Side-chain choices in a minibinder against a bacterial CENP-V/GFA domain protein

A binder at this site has to cover a chemically mixed surface, where aromatic and aliphatic side chains lie among hydroxyls and charges of both signs. Burying the oily groups is useful, but polar groups covered along with them lose their water and need new partners. The target was a bacterial CENP-V/GFA domain-containing protein, and the binder was a 68-residue design with two helices joined by a loop. All structures and outcomes here were computed, and none was tested by experiment.

Target sequence: MTLPDLPIEGGCRCGRVRFRVSQAPWMETICHCRGCQRMSGSAFSTTLIVPADGFEQIAGETVIGGLHGDEAHHHHCDGCKSWVFTTPAADLGFVSIRATLLDEPGWFAPWMETQTAEKLPWAATGAVRSFERFPGMEDYQALIAAYREDRGIS

Starting binder sequence: GDEELARRIVAAQVRIAQMMDYLNYPGEGLDSDDMRARRPEVKVEKRALMRELARMMREYRRRMAAKS

Predicted starting complex, target first:
């Protein structure tokens, strides 16, 4: 699969919160951990990790929701409470977007999945790379390069 | 060089993003399983990586400013 033409847009269930993505993502990933299951109300979370300079909330208001510490802000629509995106509390240059909230989500496919040690037995995903917990830190450059080559991102 | 520093920055960003999803629960209340035993180690690693990422981003910005 290849990345659609940028920019792309998405929003919450009720349509009040809107966002735009204008730069290619670093990764298309899912997490099977119990926390993500509970947070999403689903078998896993779906995440598009993008450069912060390539993300813009273009309409609506969010509130901080979910369970958070002082290091992560989970943004939910103020109206419908859809979990829309997550930012680090500090300026770390990235945003994690709920990939299924894209207007046209069909191009998204989990390339990497983590925490399969906690996956529901029936939750098959077709992810290209699977990890019981996390890959080693030393593997991330190669994983990201393989992902971007697979998606045709230069 | 500058390209290698940029690749290290992105690698840290992706790992931290995945760790943030994993650490959403502090392990209190309803979520009291064996996850507690693993969370302190992941928290320590994430915090160290966040500090390293911040340092790398400052250095990268410094290098880019020196070129303009």
């Amino acid at each position: 699969m290849t990345l659609p033409d940028l920019p792309i847009e998405g929003g919450c269930r009720c349509g009040r919160v809107r966002f735009r993505v204008s730069q290619a993502p670093w990764m298309e990933t899912i997490c099977h951990c119990r926390g993500c299951q509970r947070m999403s109300g689903s078998a896993f979370s779906t995440t598009l990790i993008v450069p912060a300079d390539g993300f813009e909330q273009i309409a609506g208001e969010t509130v901080i929701g979910g369970l958070h510490g002082d290091e992560a802000h989970h943004h939910h629509c103020d109206g419908c409470k859809s979990w829309v995106f997550t930012t680090p509390a500090a300026d770390l240059g990235f945003v994690s977007i709920r990939a299924t909230l894209l207007d046209e989500p069909g191009w998204f496919a989990p390339w990497m999945e983590t925490q399969t040690a906690e996956k529901l037995p029936w939750a098959a995903t077709g992810a290209v790379r699977s990890f019981e917990r996390f890959p080693g830190m030393e593997d991330y450059q190669a994983l990201i390069a393989a992902y971007r080559e697979d998606r045709g991102i230069s | 060089g500058d390209e290698e520093l940029a690749r290290r920055i992105v690698a840290a960003q992706v790992r931290i993003a995945q760790m943030m999803d994993y650490l959403n629960y502090p392990g209190e209340g309803l979520d009291s399983d064996d996850m507690r035993a693993r969370r302190p180690e992941v928290k320590v690693e994430k915090r160290a990586l966040m500090r390293e990422l911040a340092r790398m981003m400052r250095e990268y910005r410094r290098r880019m400013a020196a070129k303009s």

Each variant was made from the current lead, initially the starting binder, and compared with it. Swapped residues belong to the binder, and their contact partners to the target.

Variant 1. Ala17Tyr replaced a helix 1 methyl group resting on target Ile49 and Phe94, and Tyr25Leu replaced a loop ring lying against Gly35 and Arg38. The calculation disfavored the pair. Tyr17 hydrogen-bonded to Thr47 and Arg98, but binder Asp21 lost its own bond to Thr47, suggesting that the ring crowded its neighbor. Leu25 touched Arg34 and Gly35.

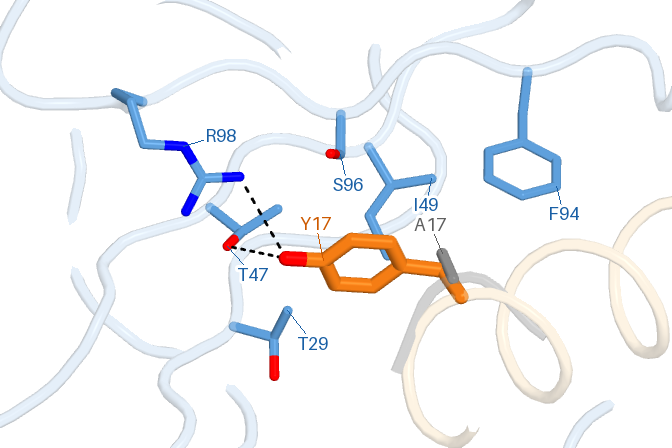
Ala17Tyr beside target Thr47, Ile49, Phe94 and Arg98, with the old side chain gray, the new one orange and target residues blue. These views use one predicted model apiece and draw its polar contacts as dashes; the text goes by what most predictions agree on, which may be fewer bonds.

Variant 2. Gln13Phe, Val14Phe and Gln18Val altered helix 1, and Leu30Ile the loop. Gln13 had hydrogen-bonded to the Leu92 backbone, Val14 had nestled among Trp26, Met27, Tyr140 and Ile144, and Gln18 had bonded to Thr29 and Tyr140; Leu30 only grazed target Arg38. This variant was strongly disfavored. It could not be placed reliably on the target, so its contacts are unknown. Added bulk and the removal of hydrogen-bonding amides are both plausible causes.

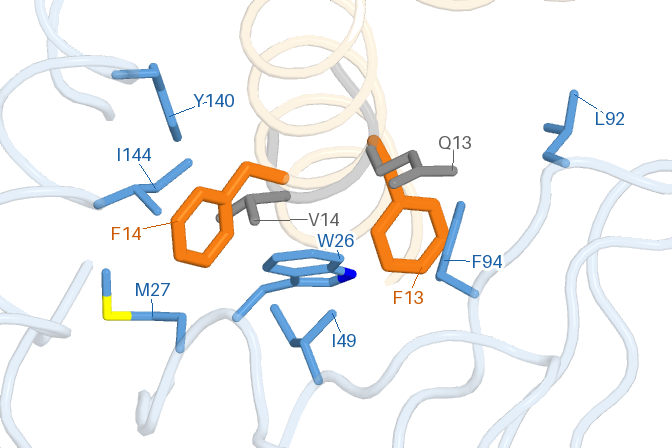
Val14Phe and Gln13Phe, laid onto the earlier design's pose, near target Trp26, Met27, Leu92 and Tyr140.

Variant 3. In helix 1, Glu4Gln changed a hydrogen-bond partner of Gln141, and Arg15Val a partner of the Pro135 backbone. Lys46Glu and Arg47Glu reversed the helix 2 charges paired with Glu71. The calculation showed no preference. Both hydrogen bonds disappeared, although Val15 still lay on Met137 and Tyr140. The new glutamates faced a like charge, perhaps offset by a fresh salt bridge from binder Lys43 to Glu71.

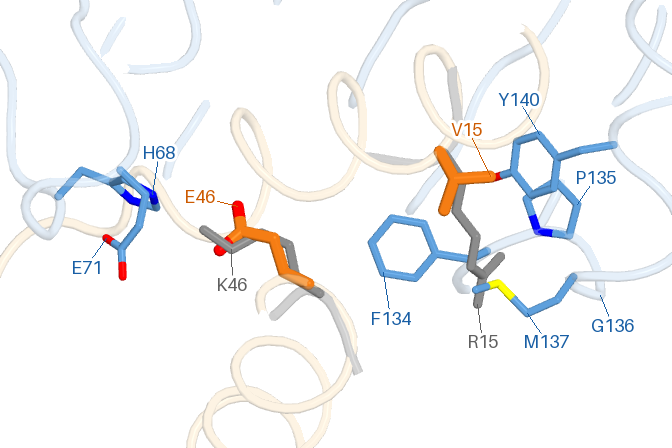
Arg15Val and Lys46Glu with target Glu71, Pro135, Met137 and Tyr140.

Variant 4. Tyr25Leu removed the loop ring from Gly35 and target Arg38, while Arg47His changed a helix 2 salt-bridge partner of Glu71. The result was about level with the current lead. Leu25 moved to Leu67 and His68, and His47 hydrogen-bonded to Glu71. The tolerance of leucine here points to Tyr17 as the likelier problem in variant 1.

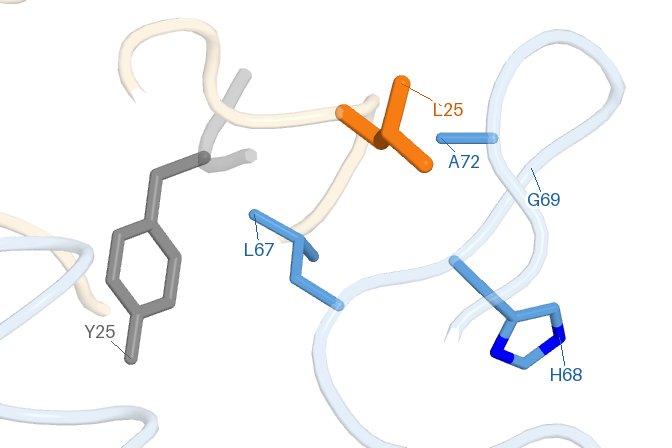
Tyr25Leu near target Leu67 and His68, with the old binder laid onto the new pose.

Variant 5. Tyr22Phe took the hydroxyl off a helix 1 ring that touched Cys33, Gln115 and Phe134, and Asp31Glu lengthened a loop residue with no lasting partner. The calculation neither favored nor disfavored them. Phe22 kept Gln115 and Phe134, and Glu31 remained unengaged, so the ring probably mattered more than its hydroxyl.

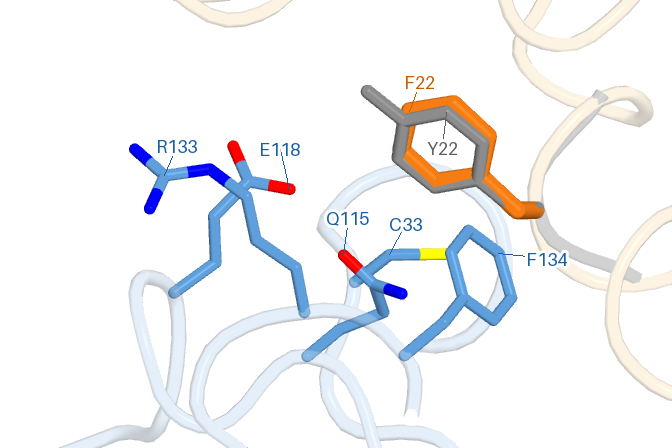
Tyr22Phe beside target Cys33, Gln115 and Phe134.

Variant 6. Arg15Met and Asp21Trp replaced charged residues in helix 1. Arg15 had bonded to the Pro135 backbone, while Asp21 had touched Cys36 and bonded to Thr47. The swaps were disfavored. Met15 stayed on Met137 and Tyr140, and Trp21 spread over Cys36, Met39, His74 and Trp83, but neither kept its hydrogen bond. Since valine had been tolerated at 15, burying a large ring in place of the acid was the likelier cost.

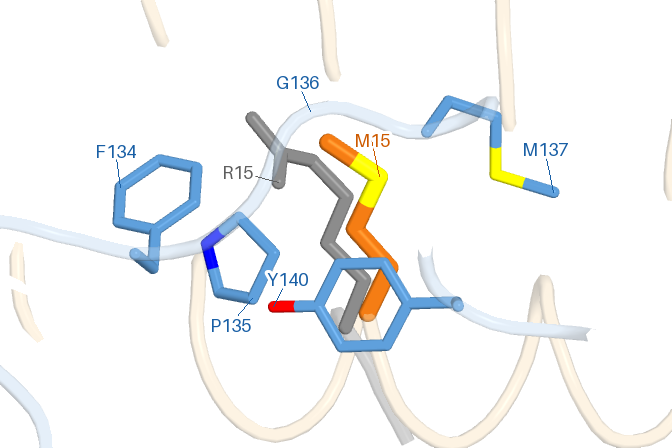
Arg15Met with target Phe134, Pro135, Met137 and Tyr140.

Variant 7. Arg15Lys and Ile16Leu were conservative helix 1 swaps, at residues touching the Pro135 backbone and Phe94 respectively. Little changed in the calculation. Lys15 reproduced the backbone hydrogen bond and Leu16 still met Phe94, as similar chemistry would suggest.

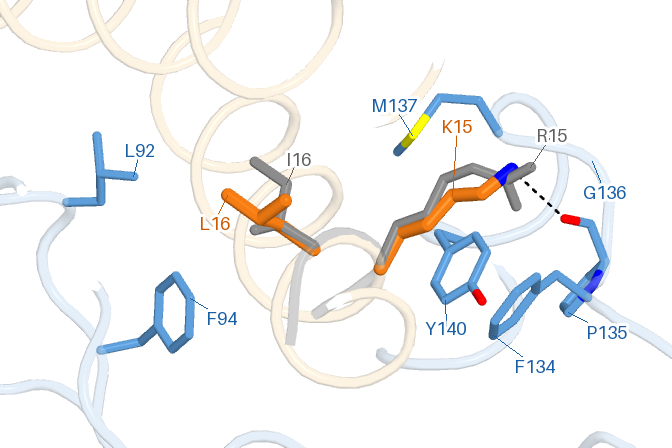
Arg15Lys and Ile16Leu near target Phe94, Pro135, Met137 and Tyr140.

Variant 8. Glu4Thr, Arg15Trp and Ala17Ser changed helix 1 residues that contacted Gln141, Pro135 and the Ile49–Phe94 patch respectively; Leu30Met changed the loop near target Arg38. The calculation disfavored this combination. Thr4 lost contact, Trp15 hydrogen-bonded to Tyr140, Ser17 bonded to Ser96, and Met30 settled against Arg38. A hydroxyl may suit the oily patch poorly, but the contacts identified no clear cause.

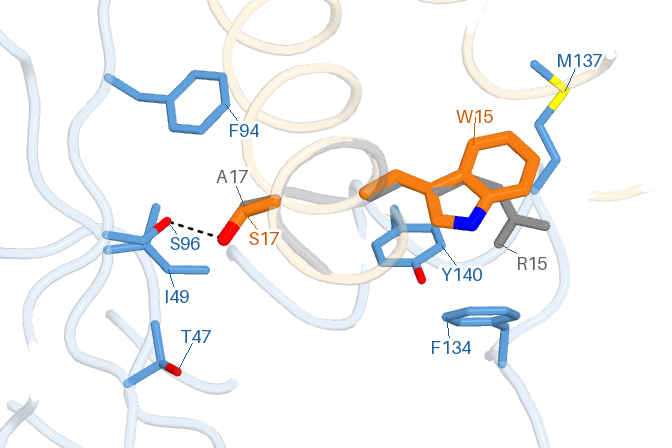
Arg15Trp and Ala17Ser with target Ile49, Phe94, Ser96 and Tyr140.

Variant 9. Asp21Glu lengthened the helix 1 acid bonded to Thr47, and Tyr25Pro replaced the loop ring on Gly35 and target Arg38. In helix 2, Ala54Gln changed a residue with no steady partner, and Met57Arg one resting on Leu92. The calculation favored this variant, and it became the current lead, carrying all four swaps forward. Glu21 hydrogen-bonded to Ser45 and Thr47 and formed a salt bridge with Arg98, while Pro25 lay on Leu67. Gln54 and Arg57 both bonded to the Asp91 backbone, and Arg57 also paired with its carboxylate. Better polar pairing at both sites may explain the gain, though no swap was isolated.

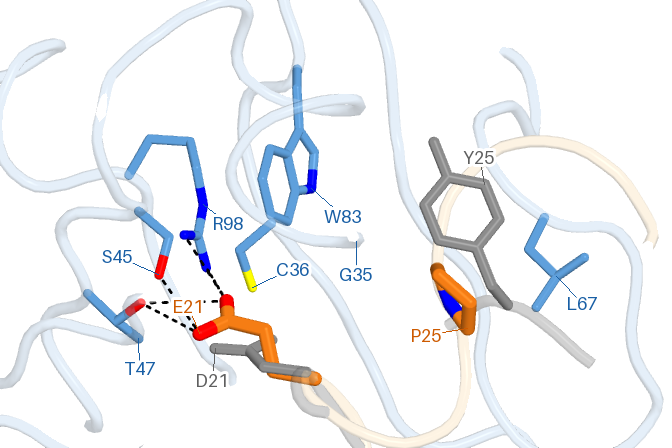
Asp21Glu and Tyr25Pro with target Ser45, Thr47, Leu67 and Arg98.

Variant 10. Ala11Ile enlarged a helix 1 residue against Tyr140 and Gln141, and Leu49Pro replaced a helix 2 residue on Met137. Together they were disfavored. Ile11 traded Tyr140 for Ile144, Pro49 left the target, and binder Arg15 lost its bond to Pro135. Proline lacks the amide hydrogen that a helix needs, so it may have distorted helix 2.

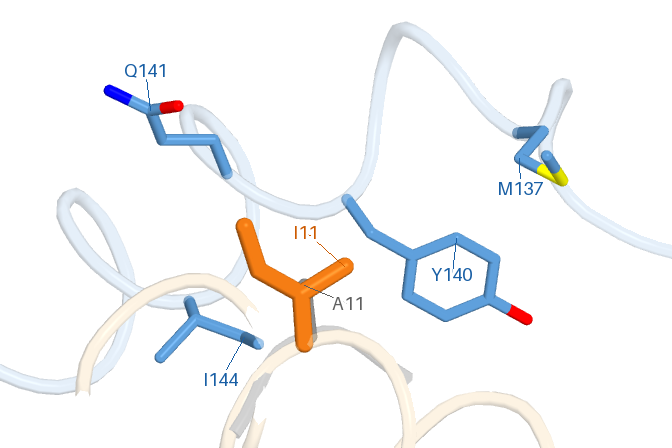
Ala11Ile beside target Tyr140, Gln141 and Ile144.

Variant 11. Pro25Tyr restored the loop aromatic at a position now touching Leu67. In helix 2, Met35Glu, Lys46Met and Gln54Arg changed residues that respectively brushed Glu118, paired with Glu71 and bonded to the Asp91 backbone. The calculation was essentially indifferent. Tyr25 touched Gly35 and Leu67, and Glu35 sat near the like charge of Glu118. Met46 and Arg54 kept only packing contacts, on Glu71 and Leu92, suggesting that their predecessors' polar bonds were dispensable.

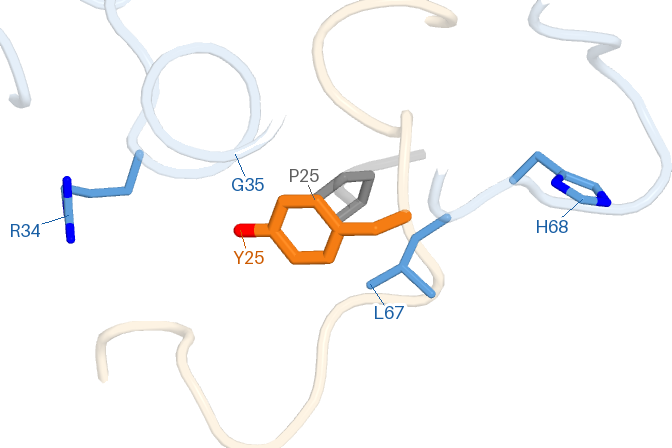
Pro25Tyr near target Gly35, Leu67 and His68.

Variant 12. Ala11Asp introduced a charge where helix 1 met Tyr140 and Gln141. In helix 2, Asp34Lys reversed a charge paired with Arg133, Met35Trp enlarged a residue skimming Glu118, and Gln54Glu changed a partner of the Asp91 backbone. This set was disfavored by the calculation. Asp11 kept its neighbors, Lys34 and Trp35 held no partner, and Glu54 retained only Leu92. Partly burying Asp11, losing the Arg133 salt bridge or bringing an acid near Asp91 could each have contributed.

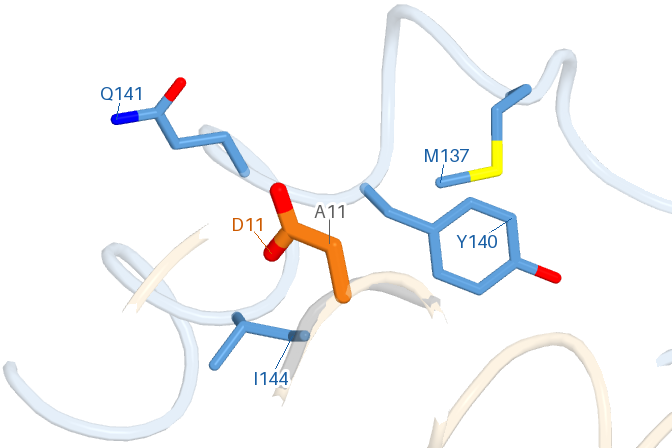
Ala11Asp beside target Met137, Tyr140 and Gln141.

Variant 13. Asn24Pro changed a loop residue on Leu67. In helix 2, Arg38Asn removed a positive charge beside Arg133, Lys46Met removed a partner of Glu71, and Met50Ile reshaped a contact with Leu92. The variant came out roughly even with the current lead. Pro24 and Asn38 disengaged, while Met46 and Ile50 kept their neighbors. Relief of repulsion may have balanced the losses.

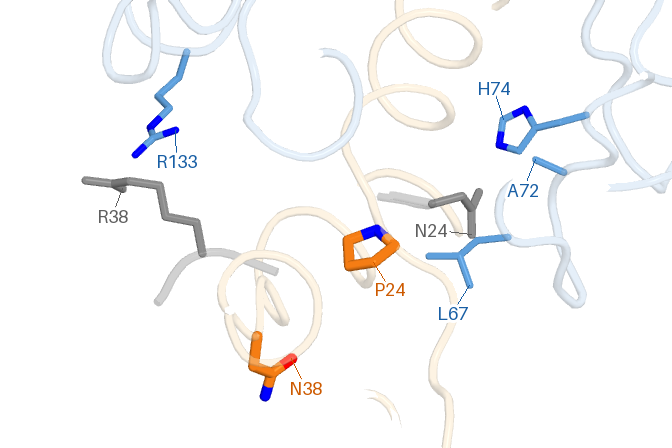
Asn24Pro and Arg38Asn with target Leu67, His74 and Arg133.

Variant 14. Glu21Tyr replaced the helix 1 acid linking Ser45, Thr47 and Arg98, and Arg38Gln neutralized the helix 2 residue beside Arg133. The calculation disfavored them. Gln38 gained a hydrogen bond to Arg133. Tyr21 lay against Cys36, Thr47, His74, Trp83 and Thr86 but made none of the acid's polar bonds. As with tryptophan, broader packing apparently could not replace the carboxylate.

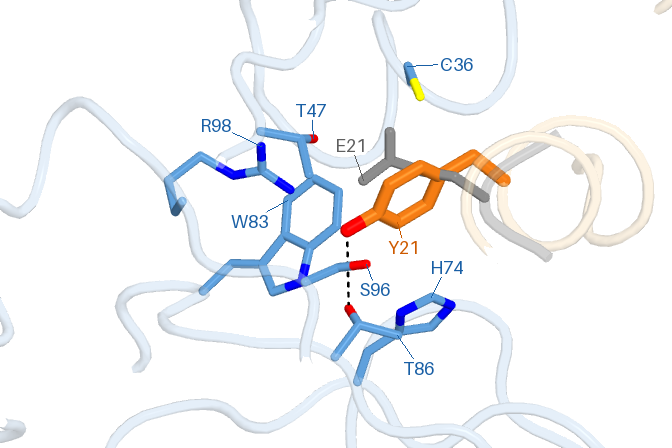
Glu21Tyr among target Cys36, Thr47, His74, Trp83 and Arg98.

Variant 15. Ile16Val shortened a helix 1 contact with Phe94, and Asn24Asp charged the loop residue on Leu67. Arg47Gln and Leu49Pro changed the helix 2 partners of Glu71 and Met137. The group was disfavored. Val16 kept Phe94, Gln47 scarcely reached Glu71, and Asp24 and Pro49 lost contact. The helical proline, shared with variant 10, was again a likely liability.

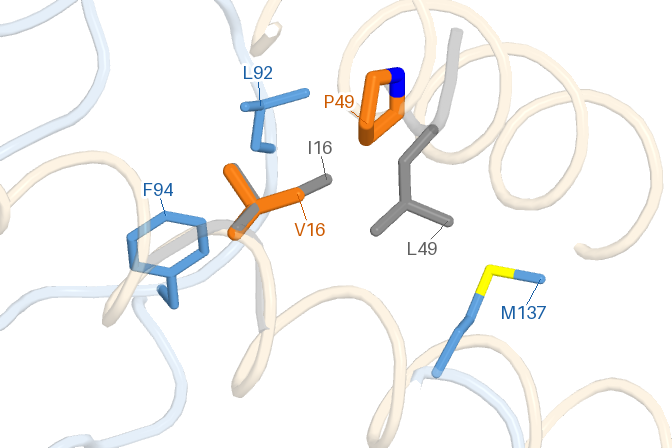
Ile16Val and Leu49Pro near target Leu92, Phe94 and Met137.

Variant 16. In helix 1, Gln13Arg changed a partner of the Leu92 backbone, and Glu21Asp shortened the acid paired with Arg98. Pro25Gly loosened the loop at Leu67, and Lys46Met removed a helix 2 salt bridge to Glu71. No clear preference emerged from the calculation. Arg13 kept the backbone bond, Gly25 made only glancing contact, and Met46 rested on Glu71. Asp21 held both Thr47 and Arg98, suggesting that the acid mattered more than its length.

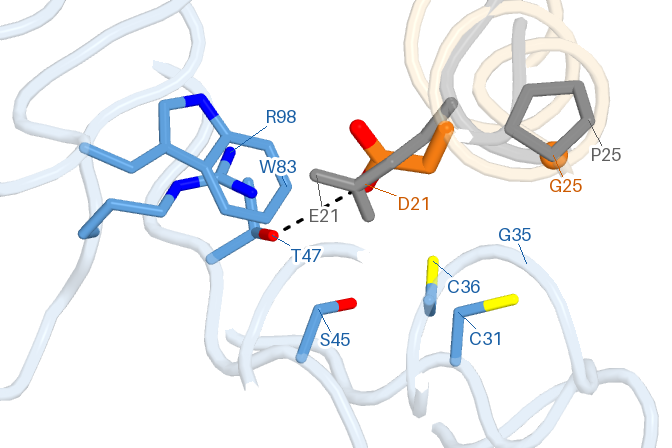
Glu21Asp and Pro25Gly with target Gly35, Ser45, Thr47 and Arg98.

Variant 17. Arg15Lys, Ala17Phe and Tyr22His changed helix 1 residues touching Pro135, the Ile49–Phe94 patch and Phe134 respectively. Leu30Tyr enlarged a loop residue on target Arg38. The calculation disfavored this variant by a wide margin. Lys15 and Tyr30 kept their partners, and His22 bonded to Gln115. Phe17 extended to Thr47 and Ser96, while binder Ile16 and Met20 lost Phe94. The ring may have wedged the helix away, although the other swaps could share the blame.

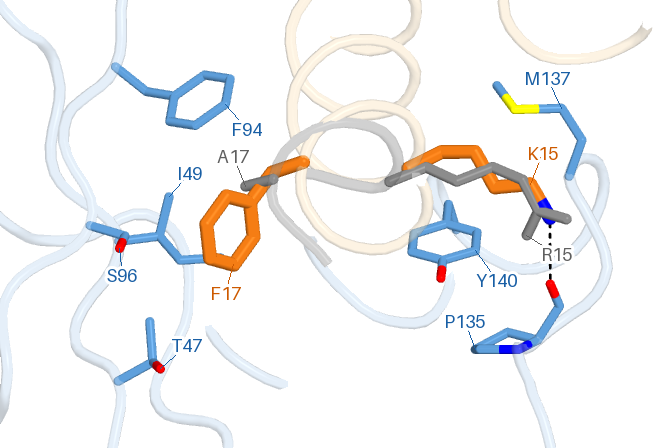
Arg15Lys and Ala17Phe with target Ile49, Phe94, Ser96 and Pro135.

Variant 18. Asn24Ser and Pro26Ile both altered the loop, where Asn24 touched Leu67 and Pro26 had no steady partner. The pair was favored by the calculation and was carried forward as the current lead. Ser24 hydrogen-bonded to His74, Ile26 lay against target Arg38, and binder Pro25 now covered Leu67, His68 and Gly69. The loop probably seated better, with the short hydroxyl finding a polar partner and isoleucine meeting the arginine's hydrocarbon stem.

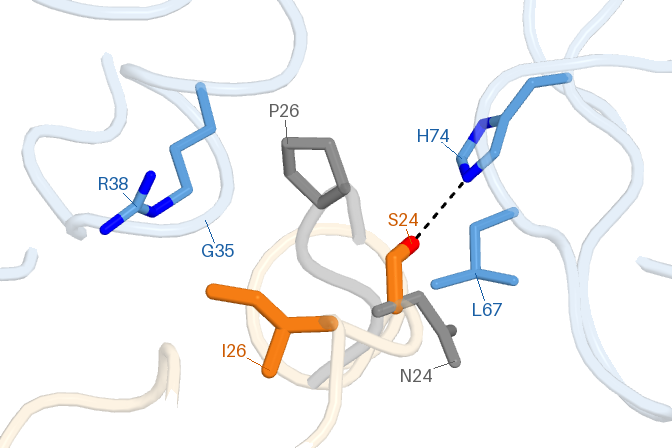
Pro26Ile and Asn24Ser near target Arg38, Leu67 and His74, with the old binder laid onto the new pose.

Variant 19. Pro25Tyr and Ile26Pro restored the starting residues at loop positions that now touched Leu67–Gly69 and target Arg38 respectively. The calculation disfavored the reversion. The positions exchanged sides, with Tyr25 on Gly35 and Arg38, and Pro26 on Leu67. Binder Val14 also lost Met27, and Met20 lost Thr87. Because Tyr25 had been tolerated in variant 11, the cost probably came from losing Ile26 or the loop shape it supported.

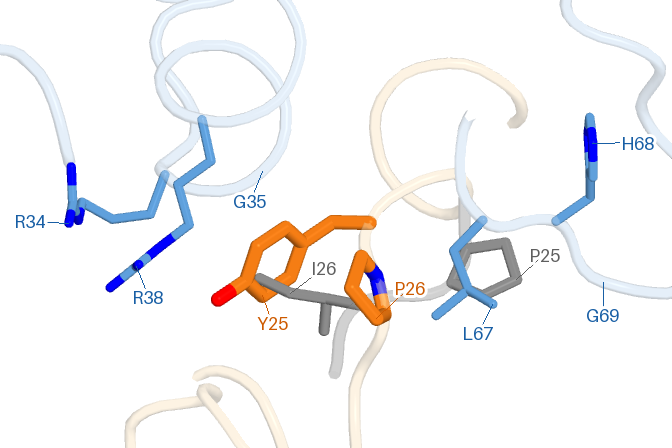
Pro25Tyr and Ile26Pro with target Gly35, Arg38, Leu67 and His68.

The best design overall was variant 18, which was favored over the start and had a confidently predicted interface. It carried Asp21Glu, Asn24Ser, Tyr25Pro, Pro26Ile, Ala54Gln and Met57Arg.

Final binder sequence: GDEELARRIVAAQVRIAQMMEYLSPIGEGLDSDDMRARRPEVKVEKRALMRELQRMRREYRRRMAAKS

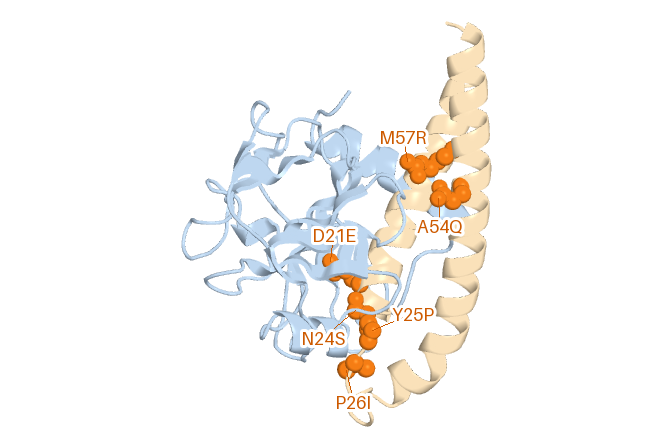
The final complex, with the target pale blue, the binder pale orange and side chains that differ from the start shown as orange spheres.

The predictions favored a closely fitted helix 1 as the core of the interface, although grouped swaps leave each position's role an inference. Binder Val14 sat among target Trp26, Met27, Tyr140 and Ile144, and Ala11 and Ala17 supplied small nonpolar contacts. Met20 and an aromatic ring at 22 covered target Phe94 and Phe134. Hydrogen-bonding side chains at 13 and 18 met the target's Leu92 backbone and its Thr29 and Tyr140 hydroxyls, while an acid at 21 suited Thr47 and Arg98.

In the loop, the calculation favored Ser24 and Ile26 together, facing target His74 and Arg38. Helix 2 offered Leu49 to target Met137 and Arg57 to Asp91 and Leu92. Binder positions 15, 46 and 47 tolerated varied chemistry. The predictions argued against aromatic rings at 17 or 21, proline at 49, and combining added bulk at 13 and 14 with loss of the amide at 18.